# Reshaping a nanobody against a DUF3024 protein

An arginine on one of the target's strands is surrounded by a tyrosine, two serines and a glutamate from the starting binder. The target is a DUF3024 family protein from Comamonadaceae, and the binder is a 121-residue nanobody. Every structure and change in binding described here is a prediction, with no measurement behind it.

Target: MAFSEFEVRRIIKVVAGFVEKRRPPAYVRDQLDLMFSIEGQSVLLRQKRRLMDGEVIERPFAKATWVKTQQVWKLYWQRADLKWHSYEPAAAVSTIEAFCDVVDKDLYRCFWG

Starting nanobody: QVQLQESGGGLVQAGGSLRLSCAASRSDVRIAYANWYRQPPGMQRELVATISTDDSTEYADSVKGRFTISRDRARNTVYLQMNSLKPEDTGVYYCNAVLLFLRSGTYQSYWGQGTQVTVSS

Structure prediction before any mutation:
């Protein structure tokens, strides 16, 4: 199932605002930057970095997946095994704003290190 | 003010080992991304090793298999374990790190003062 155009615009507004708040300053962004993507029913937060050969990669670290039947966002974090794991301290939230807040506060040091 | 404190350099014979350390001086910051550079005598500074936010690592071809970058998050310290050292590894080694300031959520990049590594034949 895909989000409607209106839903996508609202999600983008909220998440882009959060990302801009948390982005490193411009002079750092060649080494480390923050961005997001919307993929199907999921919003992913990504860290961007430059490899030694000049290649730029984006690595996801946080994900929220909308589950329409339950009307919640299920939250995940990527562990050292590079696999998605349910974020047990707050496995589901009702709004995309709440997802951003959970990531921002990072009470268990899962997202920002 | 935040400082990166480097240590572990010195004089060592070829084939020997050294471990460099780079510690952030404040407890309210985290090392998000770190690099080791070296500057051989009369040459430009070159990137040697990188450790990223997810602990993934990269190495220059000249040190692969001999050097290992690692991080102790509890000690807020990044290490460079240098094994099988060669005279061409001689130079000043610099730590460069992007620090996350926990209270503000902001990032800043810092350089250490450098530590001398000399490998004799």
């Amino acid at each position: 199932m895909a989000f409607s155009e209106f839903e996508v615009r609202r999600i983008i507004k909220v998440v882009a605002g959060f990302v801009e708040k948390r982005r490193p300053p411009a002079y750092v962004r060649d080494q480390l930057d923050l961005m997001f993507s919307i993929e199907g029913q999921s919003v992913l937060l990504r860290q961007k970095r430059r490899l030694m050969d000049g290649e730029v990669i984006e690595r996801p670290f946080a994900k929220a997946t909308w589950v329409k039947t339950q009307q919640v966002w299920k939250l995940y974090w990527q562990r050292a095994d590079l696999k998605w794991h349910s974020y047990e301290p707050a496995a589901a939230v009702s709004t995309i704003e709440a997802f951003c807040d959970v990531v921002d506060k990072d009470l268990y040091r899962c997202f920002w290190g | 003010q935040v400082q990166l404190q480097e240590s572990g350099g010195g004089l060592v014979q070829a084939g020997g080992s050294l471990r460099l350390s780079c510690a952030a001086s404040r407890s309210d910051v985290r090392i998000a991304y770190a690099n080791w550079y070296r500057q051989p005598p009369g040459m430009q500074r070159e990137l040697v090793a990188t450790i990223s936010t997810d602990d993934s690592t990269e190495y220059a071809d000249s040190v692969k298999g001999r050097f290992t970058i690692s991080r102790d998050r509890a000690r807020n310290t990044v290490y460079l374990q240098m094994n099988s050292l060669k005279p061409e590894d001689t130079g000043v080694y610099y730590c460069n790190a992007v620090l996350l300031f926990l209270r503000s959520g902001t990032y800043q990049s810092y350089w250490g003062q450098g530590t001398q590594v000399t490998v004799s034949s």

Numbering is sequential along each chain, without an antibody scheme. The arginine is the target's Arg49, approached by the binder's CDR1 and CDR2 loops, while CDR3 covers the target's Pro24 to Leu32. Each round mutates the baseline, the best binder so far.

## The Arg49 strand and the Pro24 patch

Round 1 changes serine 52 to proline in CDR2. Once it is introduced, the predicted interaction weakens. The serine packs against the target's Arg49 and hydrogen-bonds to it, whereas the variant has no reliable pose. Proline lacks a hydroxyl and restricts the backbone, either of which may matter in this setting.

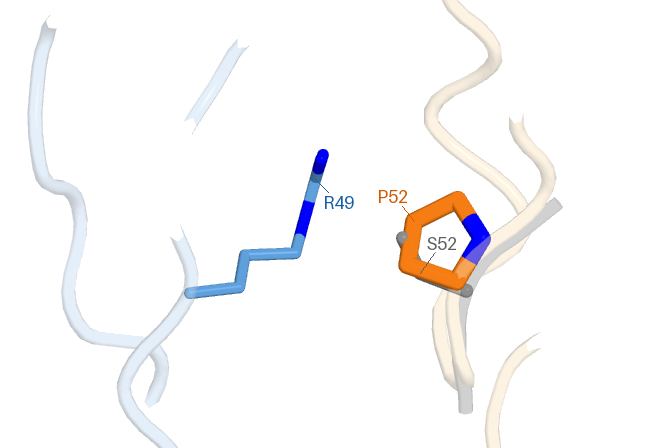
Serine 52 to proline beside the target's Arg49, with the old side chain gray, the new one orange and target residues blue. The close-ups each come from a single predicted structure, whose polar contacts are dashed; the discussion ignores those that don't recur across predictions.

Round 2 combines aspartate 54 to glutamate in CDR2 with valine 98 to methionine in CDR3. This variant is predicted to be the weaker binder. Asp54 forms a salt bridge with the target's Arg59, and Val98 rests on the target's Val28. Both replacements are longer and may overshoot, but without a dependable model neither can be singled out.

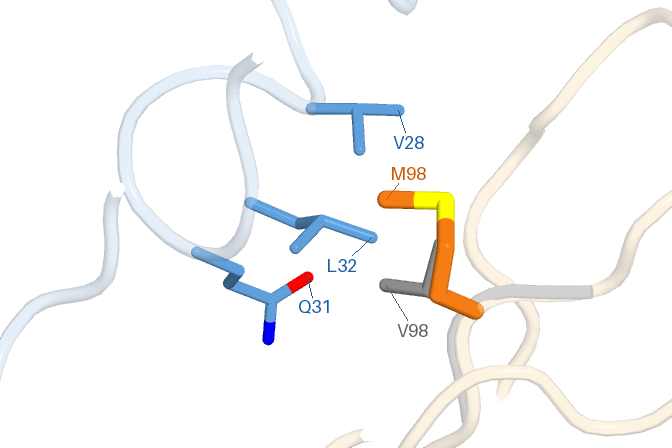
Valine 98 to methionine, overlaid on the earlier pose, near the target's Val28, Gln31 and Leu32.

Round 3 makes two CDR3 mutations, glycine 105 to proline and tyrosine 107 to arginine. With both applied, binding is presumably reduced. The glycine only grazes the target's Arg22, but the tyrosine lies on the target's Pro24 and Leu32. The variant's placement is uncertain, perhaps because a charge suits that nonpolar patch poorly or because proline distorts the loop.

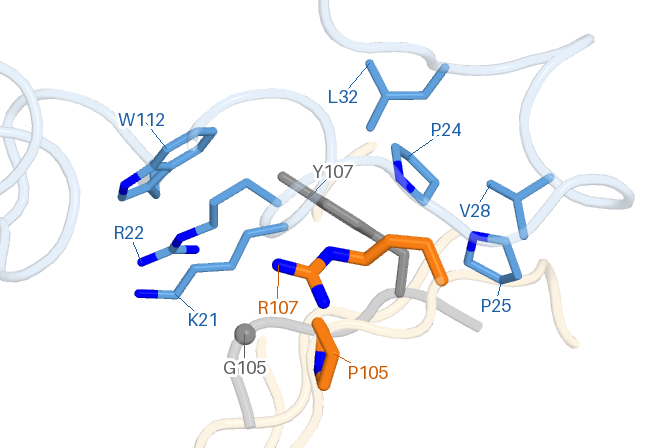
Tyrosine 107 to arginine and glycine 105 to proline, overlaid on the earlier pose, with the target's Arg22, Pro24 and Leu32.

Round 4 changes leucine 100 to proline and serine 109 to asparagine, both in CDR3. The computed change in binding is a decrease. Leu100 brushes the target's Arg22 and Trp112, while Ser109 packs on the target's Tyr27 and hydrogen-bonds to it through the backbone. No trustworthy pose emerges. Proline could disturb the loop, though its effect is not isolated.

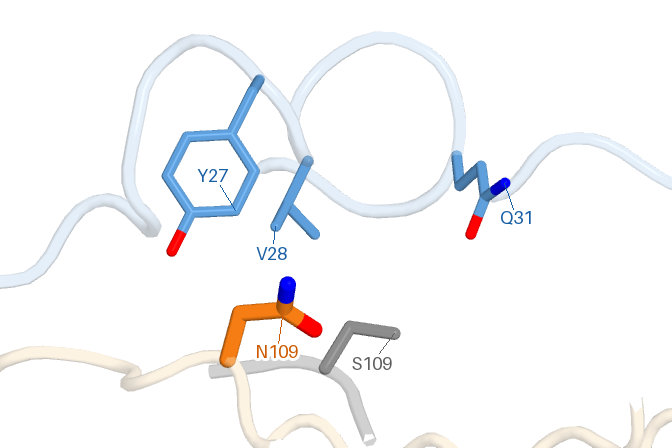
Serine 109 to asparagine near the target's Tyr27, Val28 and Gln31.

Round 5 changes leucine 102 to isoleucine in CDR3. Judged against the baseline, the modelled hold is looser. The leucine leans on the target's Arg109, and the variant cannot be placed with confidence. That single contact hardly explains why so modest a swap matters.

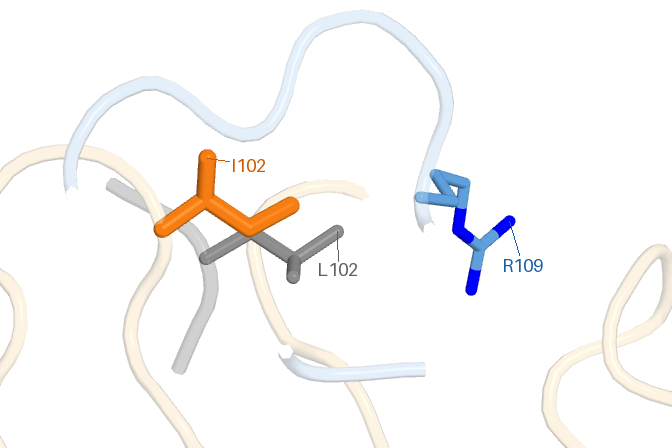
Leucine 102 to isoleucine beside the target's Arg109.

Round 6 shortens glutamate 58 to aspartate in CDR2, and the predicted interaction weakens. The glutamate forms a salt bridge with the target's Arg49, packs on its Leu51 and Met52, and hydrogen-bonds to the Met52 backbone. Aspartate gives no settled pose. It keeps the charge but probably lacks the reach to serve all these partners.

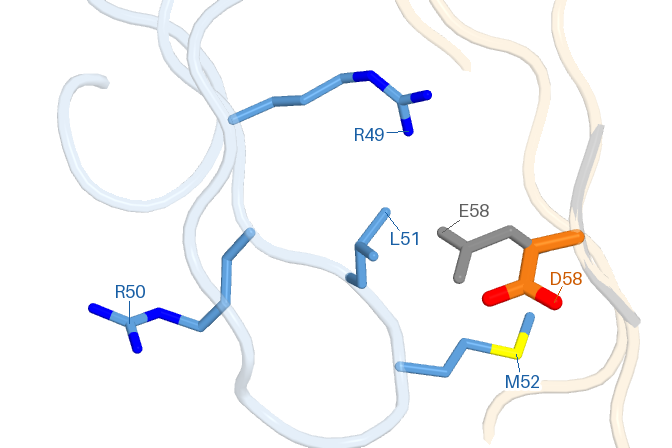
Glutamate 58 to aspartate, overlaid on the earlier pose, along the target's Arg49 to Met52.

Round 7 pairs tyrosine 33 to aspartate in CDR1 with tyrosine 107 to isoleucine. The variant is expected to bind more weakly. Tyr33 packs on the target's Arg49 and hydrogen-bonds to its Arg50 backbone, while Tyr107 covers the Pro24 patch. With both rings gone the pose is unresolved, and either loss could be responsible.

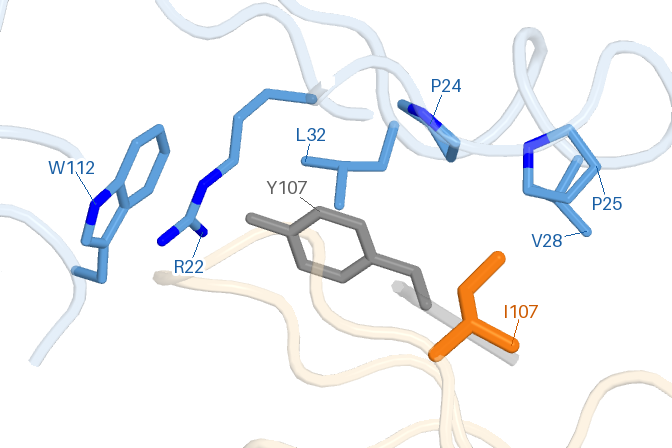
Tyrosine 107 to isoleucine among the target's Pro24, Val28, Leu32 and Trp112.

Round 8 changes threonine 106 to arginine and tyrosine 107 to phenylalanine in CDR3. With these applied, predicted binding is greatly enhanced. Thr106 has no steady contact, and the arginine only skims the target's Arg22. Phe107 keeps the packing on the target's Pro24 and Leu32 and adds Trp112, suggesting that a ring without a hydroxyl fits well, although the two mutations cannot be separated. In CDR1, Arg30 gains a salt bridge and a hydrogen bond with the target's Asp106 and packs on its Arg109. Both mutations enter the baseline.

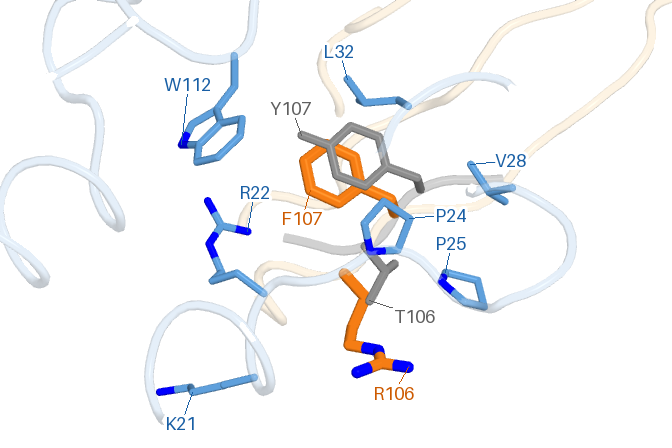
Tyrosine 107 to phenylalanine and threonine 106 to arginine, with the target's Arg22, Pro24, Leu32 and Trp112.

## The Asp106 loop and the Arg59 strand

Round 9 changes arginine 30 to glutamine. The computed result is a large decrease in binding. Glutamine removes a positive charge that sits close to the target's Arg109, but it also gives up the salt bridge to the target's Asp106. No credible pose remains, so the attraction seems to outweigh the repulsion.

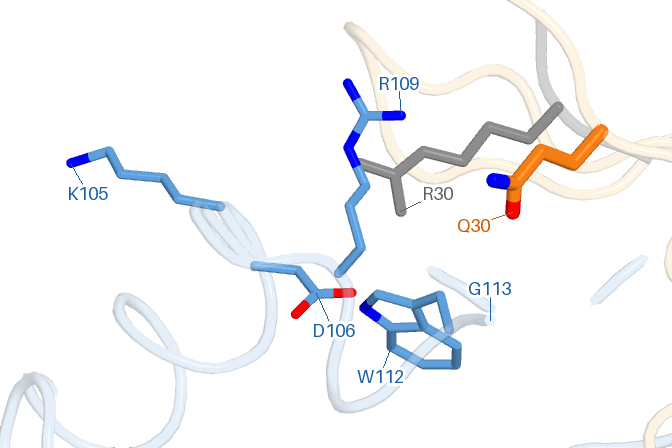
Arginine 30 to glutamine near the target's Asp106 and Arg109.

Round 10 changes aspartate 54 to isoleucine. Against the baseline, the modelled hold is firmer. The salt bridge to the target's Arg59 goes, but isoleucine still packs on that residue and also reaches the target's Ala80. An arginine's hydrocarbon stem offers nonpolar surface, which may repay the lost charge pair. The binder's Ser52 and Ser56 lose their hydrogen bonds to the target's Arg49, while Glu58 regains its salt bridge there. Ile54 is carried forward.

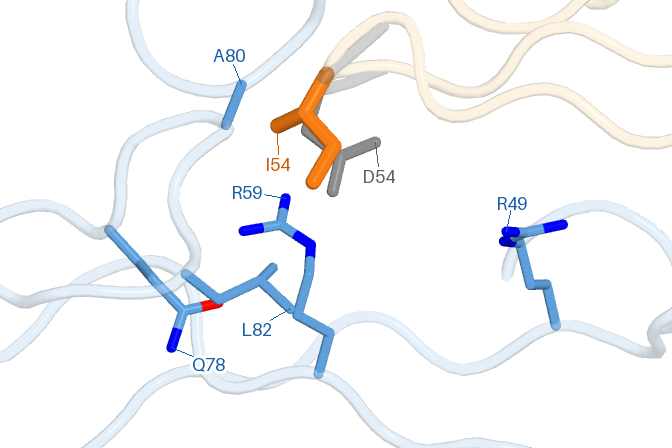
Aspartate 54 to isoleucine beside the target's Arg59 and Ala80.

Round 11 combines isoleucine 54 to arginine with serine 109 to asparagine. Once they are introduced, the predicted interaction stays about the same. Arg54 trades packing on the target's Arg59 and Ala80 for packing on Phe61 and hydrogen bonds to the Pro60 and Gln78 backbones. Asn109 keeps the serine's contacts with the target's Tyr27 and Gln31, which points to the proline as the likelier problem in round 4. The baseline is unchanged.

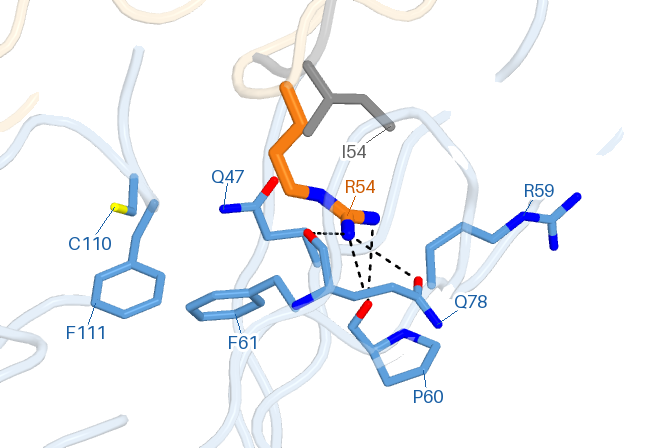
Isoleucine 54 to arginine near the target's Arg59, Pro60, Phe61 and Gln78.

## Around Gln31 and Trp112

Round 12 changes valine 98 to glutamine. This variant is predicted to be a much weaker binder. The valine sits against the target's Val28 and Gln31, and glutamine yields no convincing complex. Taken with the methionine of round 2, this suggests that the space suits a compact nonpolar side chain.

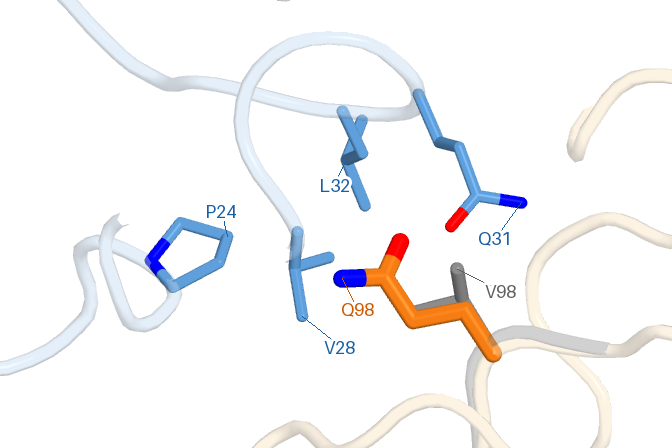
Valine 98 to glutamine, overlaid on the earlier pose, facing the target's Val28 and Gln31.

Round 13 changes phenylalanine 107 to valine. With it applied, binding is presumably far lower. The ring spans the target's Pro24, Leu32 and Trp112, while the valine variant finds no secure placement. Being hydrophobic is apparently not enough, and a broad, flat side chain seems necessary to cover the patch.

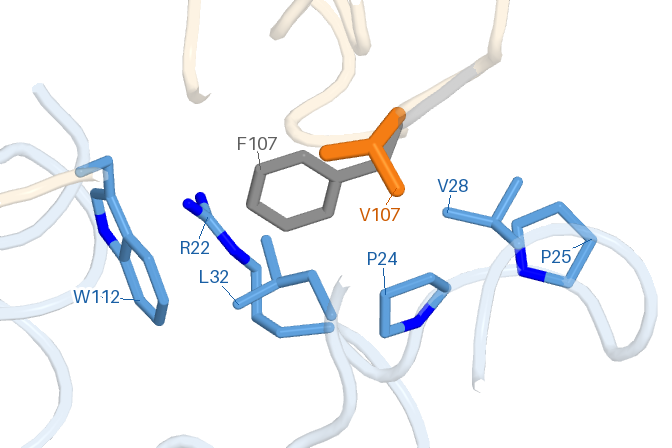
Phenylalanine 107 to valine, overlaid on the earlier pose, with the target's Pro24, Leu32 and Trp112.

Round 14 changes tyrosine 33 to glutamate. Computed binding drops sharply. In this baseline the tyrosine packs on the target's Gln31 and Arg49 and hydrogen-bonds to the latter. An acid might seem a natural partner for arginine, yet the pose becomes unreliable, probably because charge cannot replace the ring's packing.

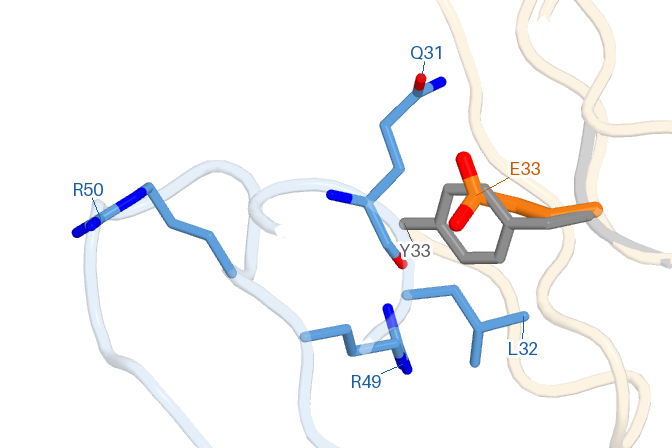
Tyrosine 33 to glutamate, overlaid on the earlier pose, near the target's Gln31 and Arg49.

Round 15 pairs arginine 30 to methionine with serine 109 to alanine. Relative to the baseline, the modelled hold is much looser. Methionine cannot form a salt bridge with the target's Asp106, and alanine removes a hydroxyl beside the target's Tyr27 and Gln31. The complex is not confidently modelled. Round 9 suggests that losing the arginine could suffice, but alanine may contribute.

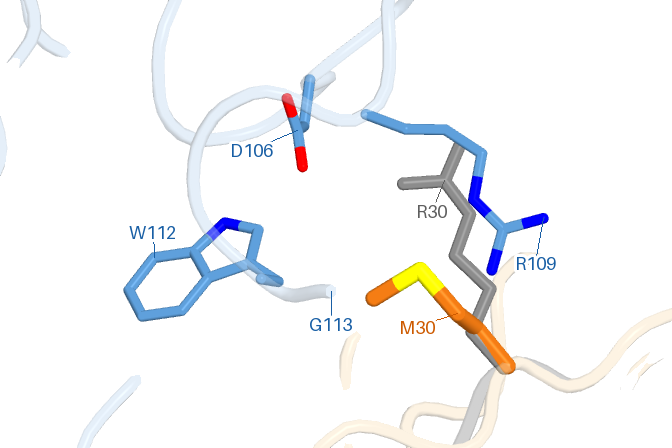
Arginine 30 to methionine, overlaid on the earlier pose, beside the target's Asp106 and Arg109.

## Gln47, Arg49 and the Arg22 edge

Round 16 changes threonine 53 to tyrosine in CDR2, and the predicted interaction weakens greatly. The threonine hydrogen-bonds to the target's Gln47 and packs on its Trp112. Tyrosine loses both interactions and instead packs on Gln47, Phe61 and Phe111. The binder's Ile54, Arg73 and Ser109 also lose packing on the target's Arg59, Arg109 and Tyr27, respectively, so the bulky ring may be shifting the whole nanobody.

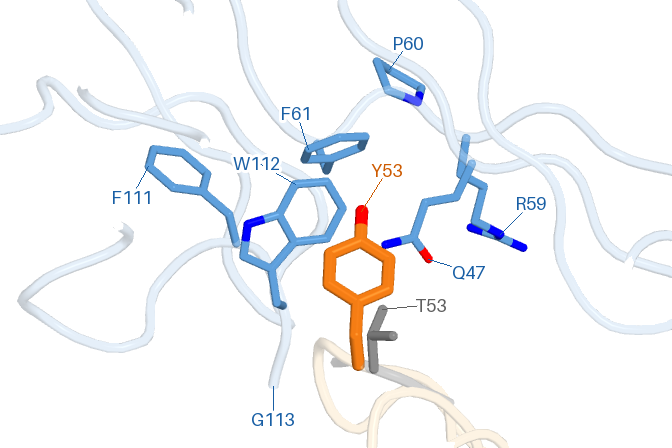
Threonine 53 to tyrosine among the target's Gln47, Phe61, Phe111 and Trp112.

Round 17 combines serine 52 to proline with glycine 105 to lysine. The variant is predicted to be the stronger binder. By now Ser52 makes only glancing contact with the target's Arg49, and proline packs against it. Lysine replaces the glycine's backbone hydrogen bond to the target's Arg22 with packing on Arg22 and Asp104. The binder's Asp55 gains a salt bridge to the target's Arg49, and Ile54 exchanges the target's Ala80 for Phe61. Unlike in round 1, proline has no serine hydrogen bond to displace, which may explain its acceptance, although lysine could account for the gain. Both mutations are kept.

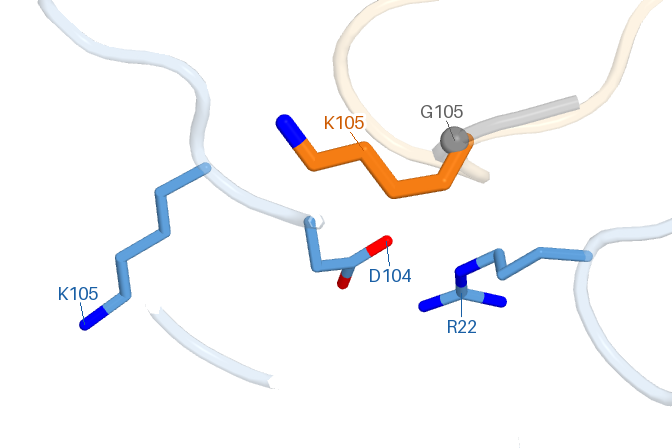
Glycine 105 to lysine beside the target's Arg22, Asp104 and Lys105.

## The interface as a whole

The round 17 design is the best overall, carrying Pro52, Ile54, Lys105, Arg106 and Phe107. Its interface is confidently modelled, and it is predicted to bind far better than the starting nanobody.

Final nanobody: QVQLQESGGGLVQAGGSLRLSCAASRSDVRIAYANWYRQPPGMQRELVATIPTIDSTEYADSVKGRFTISRDRARNTVYLQMNSLKPEDTGVYYCNAVLLFLRSKRFQSYWGQGTQVTVSS

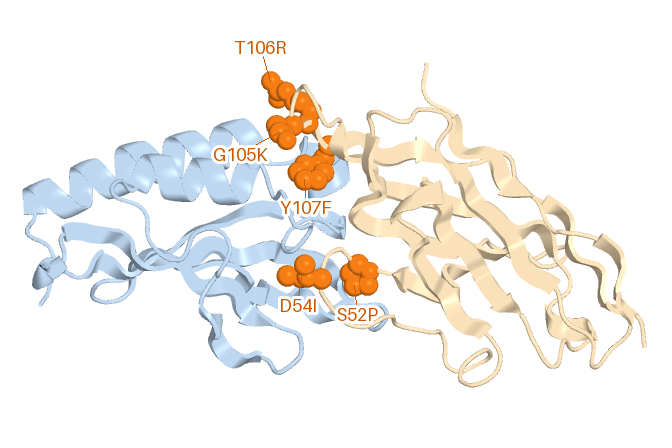
The final complex, with the target pale blue, the binder pale orange and side chains that differ from the start as orange spheres.

The predictions favor an aromatic ring at binder position 107, phenylalanine in the best design, over the target's Pro24, Leu32 and Trp112, with a compact valine at 98 against the target's Val28. They favor arginine at 30 to pair with the target's Asp106. Around the target's Arg49, they favor tyrosine at 33 and the full reach of glutamate at 58, joined by the binder's Asp55. Position 53 suits a small hydrogen-bonding side chain facing the target's Gln47, and leucine is preferred to isoleucine at 102.

Binder position 54 is more permissive, with isoleucine preferred to aspartate, while proline at 52 appears to depend on its company. The predictions argue against shrinking the rings at 33 and 107, neutralizing 30, lengthening 98, shortening 58 or adding bulk at 53. Although this site is rich in arginine, they favor an acid only where it reaches a partner without sacrificing packing.